Mutations in a nanobody designed against the ribonuclease P protein

The starting design was a nanobody of 115 residues, modelled with its framework, CDR2 and CDR3 against a largely helical face of the ribonuclease P protein component from Eubacteriales. The structures and effects on binding described here were computed estimates, presumably reasonable but never measured.

Target sequence: MRSVPLKYNYEFSRVYKRGKFSTGRYLTVHCFRRPAGLKHNLTPIPADITRVGFCVNKKQLGAVGRNRARRLMRESYRLIEDGIPFGIDLIFTLRNLEEIPTFDEISKDMVSNLTRLGLLKNEV

Starting design: QLQLVESGGGLVQAGGSMRLSCAASRNIADATVGWHRQAPGKQRELVAKISYEGTSYADSVKGRFTISRDNTKNTVYLQMNSLKVEDTAVYYCAAFLLREAEIYWGQGTQVTVSS

The predicted pose of the binder on its target:
Amino acid sequence: MRSVPLKYNYEFSRVYKRGKFSTGRYLTVHCFRRPAGLKHNLTPIPADITRVGFCVNKKQLGAVGRNRARRLMRESYRLIEDGIPFGIDLIFTLRNLEEIPTFDEISKDMVSNLTRLGLLKNEV
Amino acid sequence: QLQLVESGGGLVQAGGSMRLSCAASRNIADATVGWHRQAPGKQRELVAKISYEGTSYADSVKGRFTISRDNTKNTVYLQMNSLKVEDTAVYYCAAFLLREAEIYWGQGTQVTVSS
């Protein structure tokens, strides 16, 4: 997998506070372009990776539902991830909805949000 | 605007082999193409992907499945060897066209692995 997971709360907070976002029908997407030399625990974060997080509000879904929703978003992302530039921290957040959207609904909303953020460009 | 048609599915005994084909209505050399599957009661999952960066596989199929493409026929293949009952699912072909910012899906083909 080209992308690696975001792990630490402060990393999520940085994306939320300093990044840009787009809100679609099913997802909110936050992105943060990492400055050169950014570190975690004194270790430089490689410039040639993209890091990704998948978030679901626990008040909307029980543990099983949240795991299924995170997997749905992750599986949708895996198809499109090669079109995203390196050096980005991304967070996909499922909006508070009554039912988990279908794979097709999430996939299309993901592409739409990334396009609005300027993150799906023809680089070849 | 792009049509994808899967073929090659059917019934196979465990340990057997099967090749799926995904035929595209136009050139998809620039696309990222994925084979996904969905078993009854399960969520759809990507099992194999081919893009300009090469190929990748889900851990559950590594060493058993091989994705390839023939751009002269606008077709992507999934060779499935050493099939297991848990490989039973509907298999879908998807193409992500970056220039269009669009994902296209085929209708799916059923693969059933019996013991």
């Amino acid at each position: 997998m080209r992308s690696v997971p975001l792990k630490y709360n402060y990393e999520f907070s940085r994306v939320y506070k300093r990044g840009k976002f787009s809100t679609g029908r099913y997802l909110t997407v936050h992105c943060f372009r990492r400055p050169a030399g950014l570190k975690h625990n004194l270790t430089p974060i490689p410039a040639d990776i993209t890091r990704v997080g998948f978030c679901v509000n626990k008040k909307q879904l029980g543990a099983v539902g949240r795991n299924r929703a995170r997997r749905l978003m992750r599986e949708s992302y895996r198809l499109i991830e090669d079109g995203i530039p390196f050096g980005i921290d991304l967070i996909f957040t499922l909006r508070n909805l009554e039912e988990i959207p279908t794979f097709d609904e999430i996939s299309k909303d993901m592409v739409s949000n990334l396009t609005r953020l300027g993150l799906l460009k023809n680089e070849v | 605007q792009l049509q994808l048609v899967e073929s090659g599915g059917g019934l196979v005994q465990a340990g057997g082999s099967m090749r799926l084909s995904c035929a595209a209505s136009r050139n998809i050399a620039d696309a990222t193409v994925g084979w996904h599957r969905q078993a009854p009661g399960k969520q759809r999952e990507l099992v194999a992907k081919i893009s300009y960066e090469g190929t990748s596989y889900a851990d559950s199929v590594k060493g058993r499945f091989t994705i390839s493409r023939d751009n002269t026929k606008n077709t992507v293949y999934l060779q499935m060897n050493s099939l297991k009952v848990e490989d039973t699912a509907v298999y879908y072909c998807a193409a992500f066209l970056l220039r269009e910012a669009e994902i296209y899906w085929g209708q799916g083909t059923q693969v059933t692995v019996s013991s």

Residues are numbered sequentially along each chain, not by an antibody scheme. In CDR3, F96, L98 and I103 covered a hydrophobic patch formed by target L79, I80, V111 and L120. In CDR2, K49, S51, Y52 and E53 gathered around the target's acidic E81 and D82. The framework lay against target F103 and made polar contacts with R68, R71, E75 and R78. Each candidate was made from the reference, the best design so far, and compared with it.

With L98F in place, the target was predicted to be engaged less well than by the starting design. In CDR3, leucine had rested against target G83, L120 and K121, whereas phenylalanine met only N122. The larger, rigid ring probably did not fit the same space, and leucine stayed.

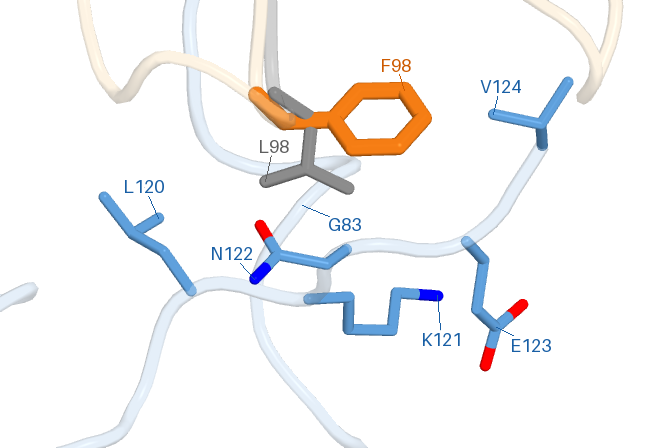
L98F, with the old side chain in gray, the new one in orange and target residues, including G83, L120, K121 and N122, in blue. These views use one predicted model apiece and draw its polar contacts as dashes; a bond that most other predictions lack is treated as absent in the text.

With I103L, computed binding came out weaker than for the reference. This CDR3 isoleucine had touched target L79, I80, S107 and V111, of which leucine kept only L79, and contacts shifted elsewhere too. The side chains are isomers, so the position of the branch apparently mattered. Isoleucine was retained.

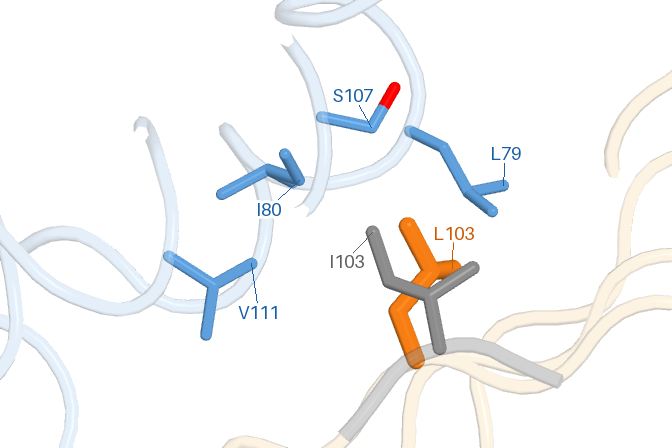
I103L beside target L79, I80, S107 and V111.

With Y57N, the modelled nanobody appeared to bind about as tightly. The CDR2 tyrosine had only grazed target R78, and asparagine made no lasting contact, so there was presumably little to lose. The reference was unchanged.

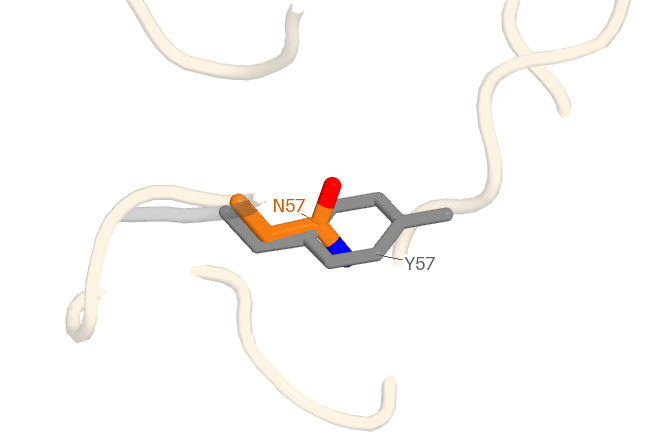
Y57N, with no target residue near enough to be drawn.

Following E53R, the nanobody was expected to bind more tightly. The CDR2 glutamate had formed a salt bridge with target R2 but sat near the like charge of D82. Arginine paired with D82 instead, lay against target F86 and hydrogen-bonded to the backbone of I84, while staying in contact with R2. Better charge matching and longer reach probably both helped, and this candidate became the reference.

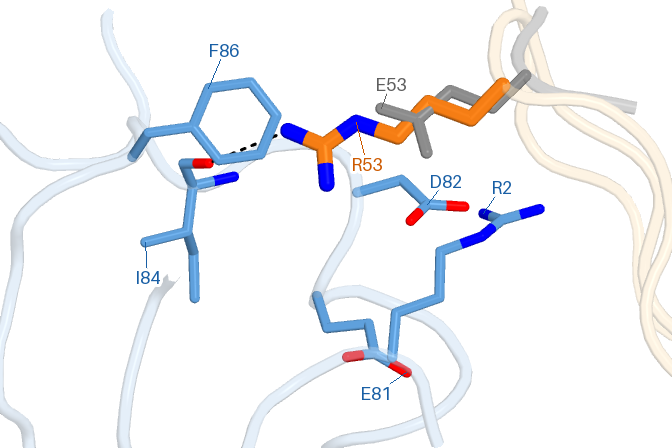
E53R among target R2, E81, D82, I84 and F86.

The Y52S candidate was predicted to be inconsequential and was set aside. Tyrosine had leaned on target D82 and hydrogen-bonded to its backbone. Serine did neither, but binder R53 gained a hydrogen bond to that backbone, perhaps compensating.

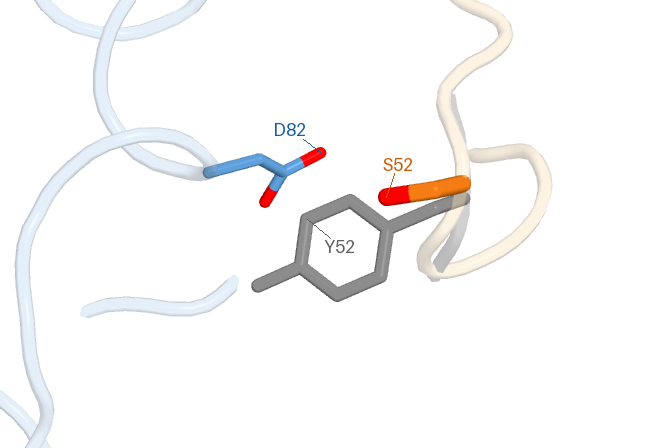
Y52S beside target D82.

Under Y52D, the computed interaction was essentially unaffected. Aspartate also gave up the tyrosine's contacts with target D82, and binder S51 no longer pressed against that residue. These contacts seemed dispensable, although tyrosine remained in the reference.

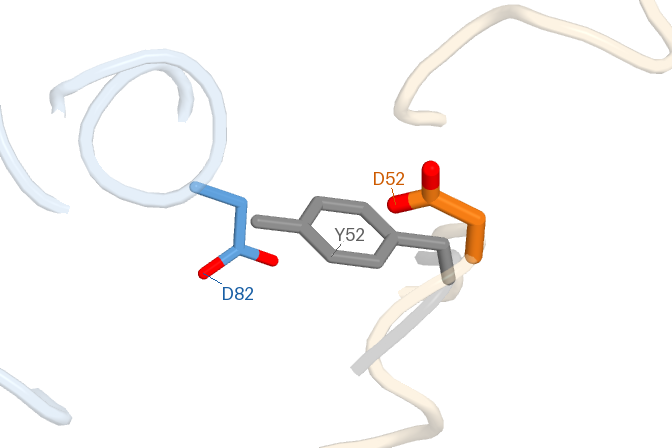
Y52D beside target D82.

With F96M in place, predicted engagement of the target was far worse. The CDR3 ring had sat against target L79, I80, V111 and L120. Methionine kept all but I80, while binder A94 lost touch with target L79, and binder L98 with target L120. A flexible chain probably filled the patch less well than a broad ring, despite new contacts from binder I103 and W105. Phenylalanine stayed.

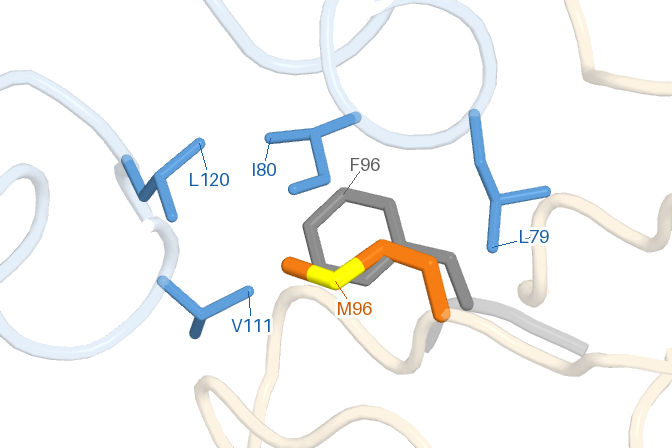
F96M among target L79, I80, V111 and L120.

With S56D, modelled binding came out stronger, and the mutation was carried forward. The CDR2 serine had made no persistent contact, and aspartate merely came near the like charge of target E81. These contacts did not explain the gain.

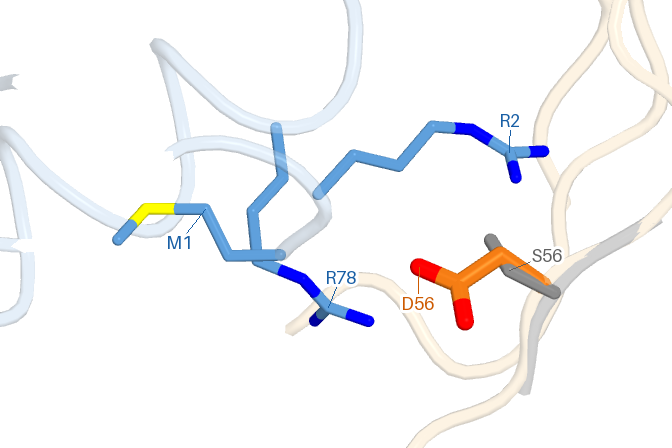
S56D with target M1, R2 and R78.

With R53Y, the nanobody appeared in the prediction to bind less tightly. Tyrosine still lay against target R2, D82 and F86 but could not form the salt bridge to D82, and binder T55 lost its backbone hydrogen bond to R2. Bulk alone seemed an incomplete substitute for arginine, which was kept.

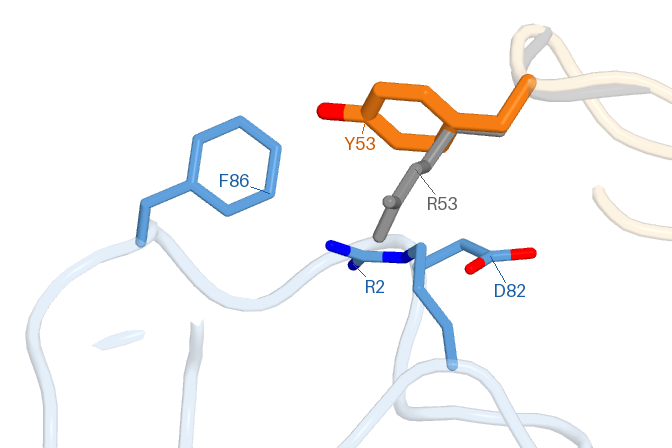
R53Y beside target R2, D82 and F86.

Following R53D, the nanobody was expected to bind far less tightly, and the mutation was dropped. Aspartate paired with target R2, but it lost the contact with F86 and put negative charge beside D82, much as the original glutamate had. Complementing D82 apparently counted for more here than complementing R2.

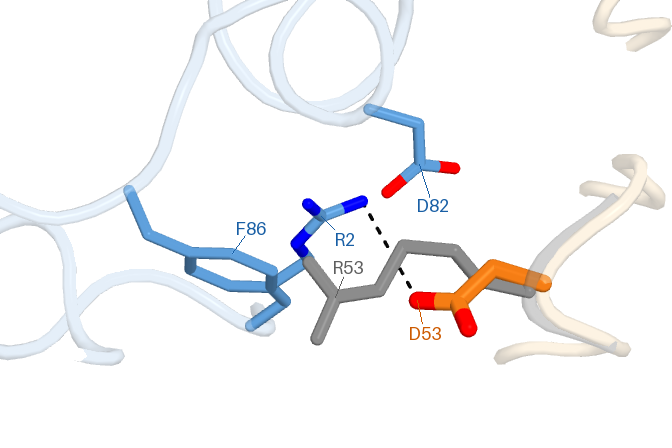
R53D beside target R2, D82 and F86.

The K49D candidate was predicted to be strongly detrimental. The CDR2 lysine had formed salt bridges with target E81 and D82 and a hydrogen bond to the backbone of R78. Aspartate exchanged these for a salt bridge with R78, and framework contacts with target R68, L79 and F103 were lost. The acidic pair probably needed a positive partner, and lysine was retained.

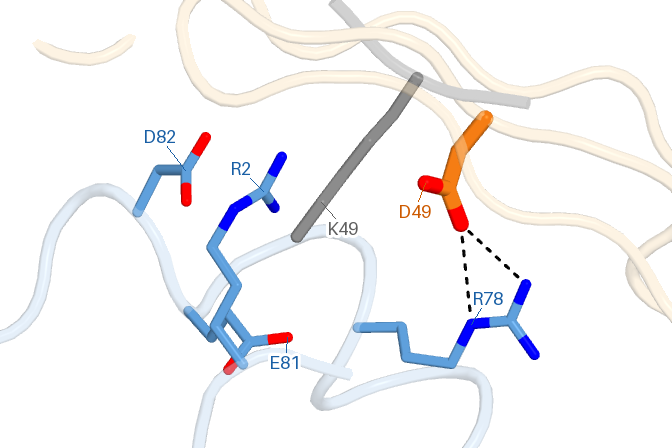
K49D among target R2, R78, E81 and D82.

Under A58D, the modelled interaction was about the same, and the reference stood. Alanine in CDR2 had only brushed target R78, whereas aspartate formed a salt bridge with it. Such a pair may do little more than repay the cost of taking water away from the charges.

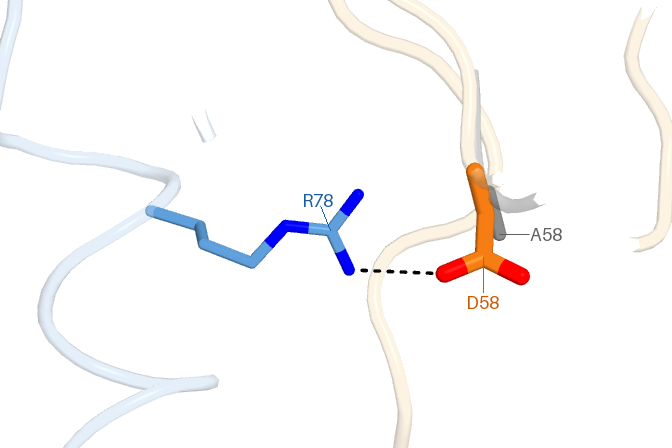
A58D beside target R78.

With Y52D in place, this time in a reference carrying D56, the target was predicted to be engaged about equally well. The tyrosine's contacts with target D82 again disappeared. Binder R53 lost its salt bridge to D82 and its contact with R2 but gained hydrogen bonds to the backbones of target D82 and I84, which may have offset the losses. The mutation was not kept.

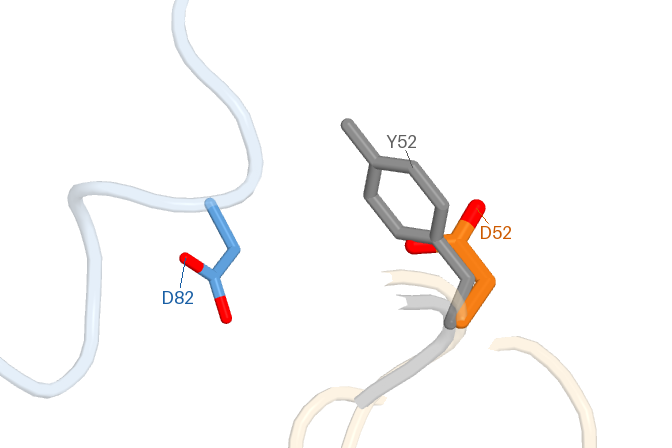
Y52D shown with target D82.

With A101R, computed binding came out stronger than for the reference. The CDR3 alanine had scarcely reached target V111 and T115. Arginine lay along T115 and hydrogen-bonded to the backbone of target L120. Its long chain and polar tip plausibly suited the rim of the hydrophobic patch, and this candidate became the reference.

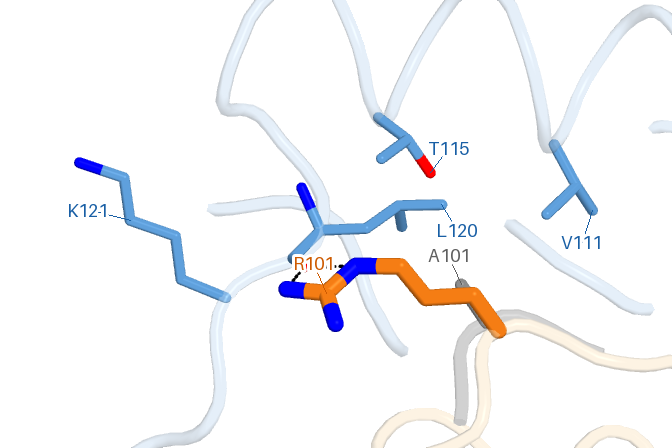
A101R among target V111, T115, L120 and K121.

With D56R, the modelled nanobody appeared to bind less tightly. In this reference, aspartate hydrogen-bonded to the backbone of target M1. Arginine only skimmed M1 and R2, and the backbones of binder L46 and T55 lost hydrogen bonds to target R78 and R2, respectively. Those basic residues may have favored a negative side chain despite the nearby E81, which would also fit the result for S56D. Aspartate stayed.

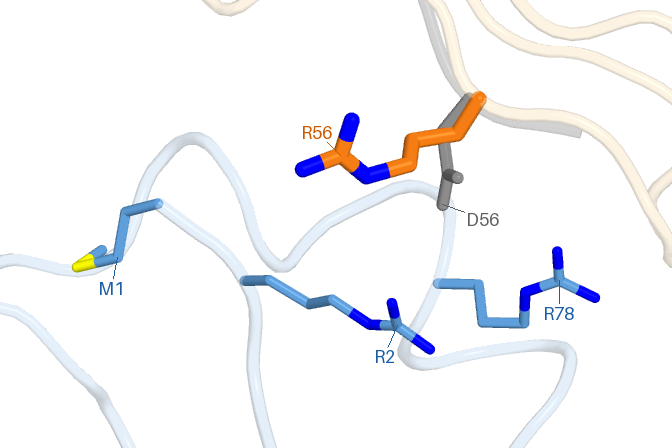
D56R with target M1, R2 and R78.

The R99S candidate was predicted to make little difference and was not adopted. Both side chains made only glancing contact with target N122, suggesting that this CDR3 position contributed little.

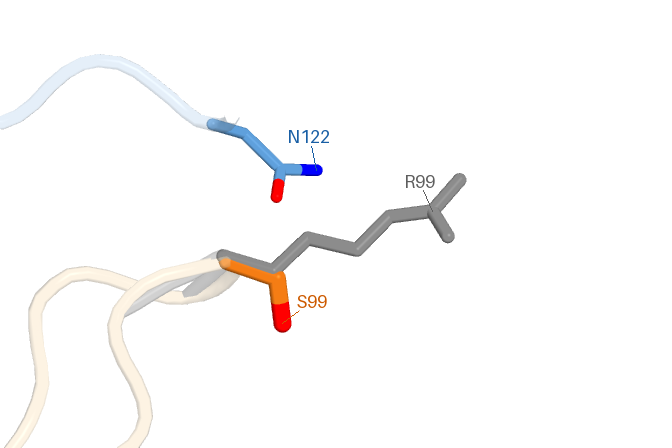
R99S beside target N122.

The best design overall was E53R+S56D+A101R. It was predicted to bind far better than the starting design, and its interface was modelled with confidence.

Final design: QLQLVESGGGLVQAGGSMRLSCAASRNIADATVGWHRQAPGKQRELVAKISYRGTDYADSVKGRFTISRDNTKNTVYLQMNSLKVEDTAVYYCAAFLLREREIYWGQGTQVTVSS

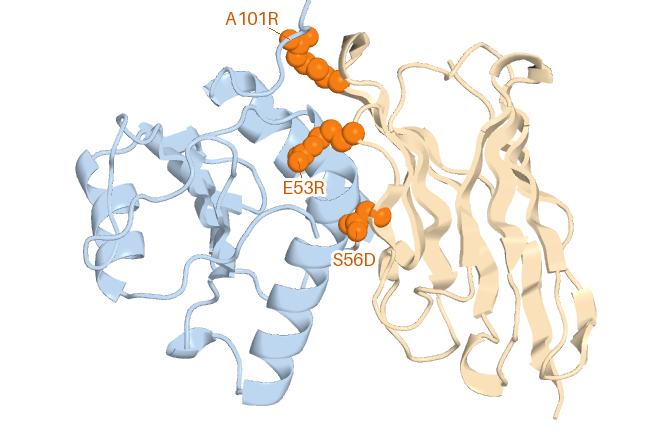
The final complex, with the target in pale blue, the nanobody in pale orange and the side chains of E53R+S56D+A101R as orange spheres.

Taken together, the predictions favored a binder that matched shape at the target's hydrophobic patch and charge at its acidic pair. Over target L79, I80, V111 and L120, they preferred an aromatic ring at binder position 96, leucine at 98 and beta-branched isoleucine at 103, with arginine at 101 reaching the rim. Around target E81 and D82, they preferred long, positive side chains at binder positions 49 and 53, while aspartate suited position 56, near the target's N-terminus. The framework contacts were not tested by mutation, and binder positions 52, 57, 58 and 99 tolerated what was tried.

The changes to avoid were acidic residues at 49 or 53, tyrosine in place of R53, arginine at 56, and even conservative hydrophobic exchanges that gave up contact with the patch. A new salt bridge did not by itself ensure stronger predicted binding.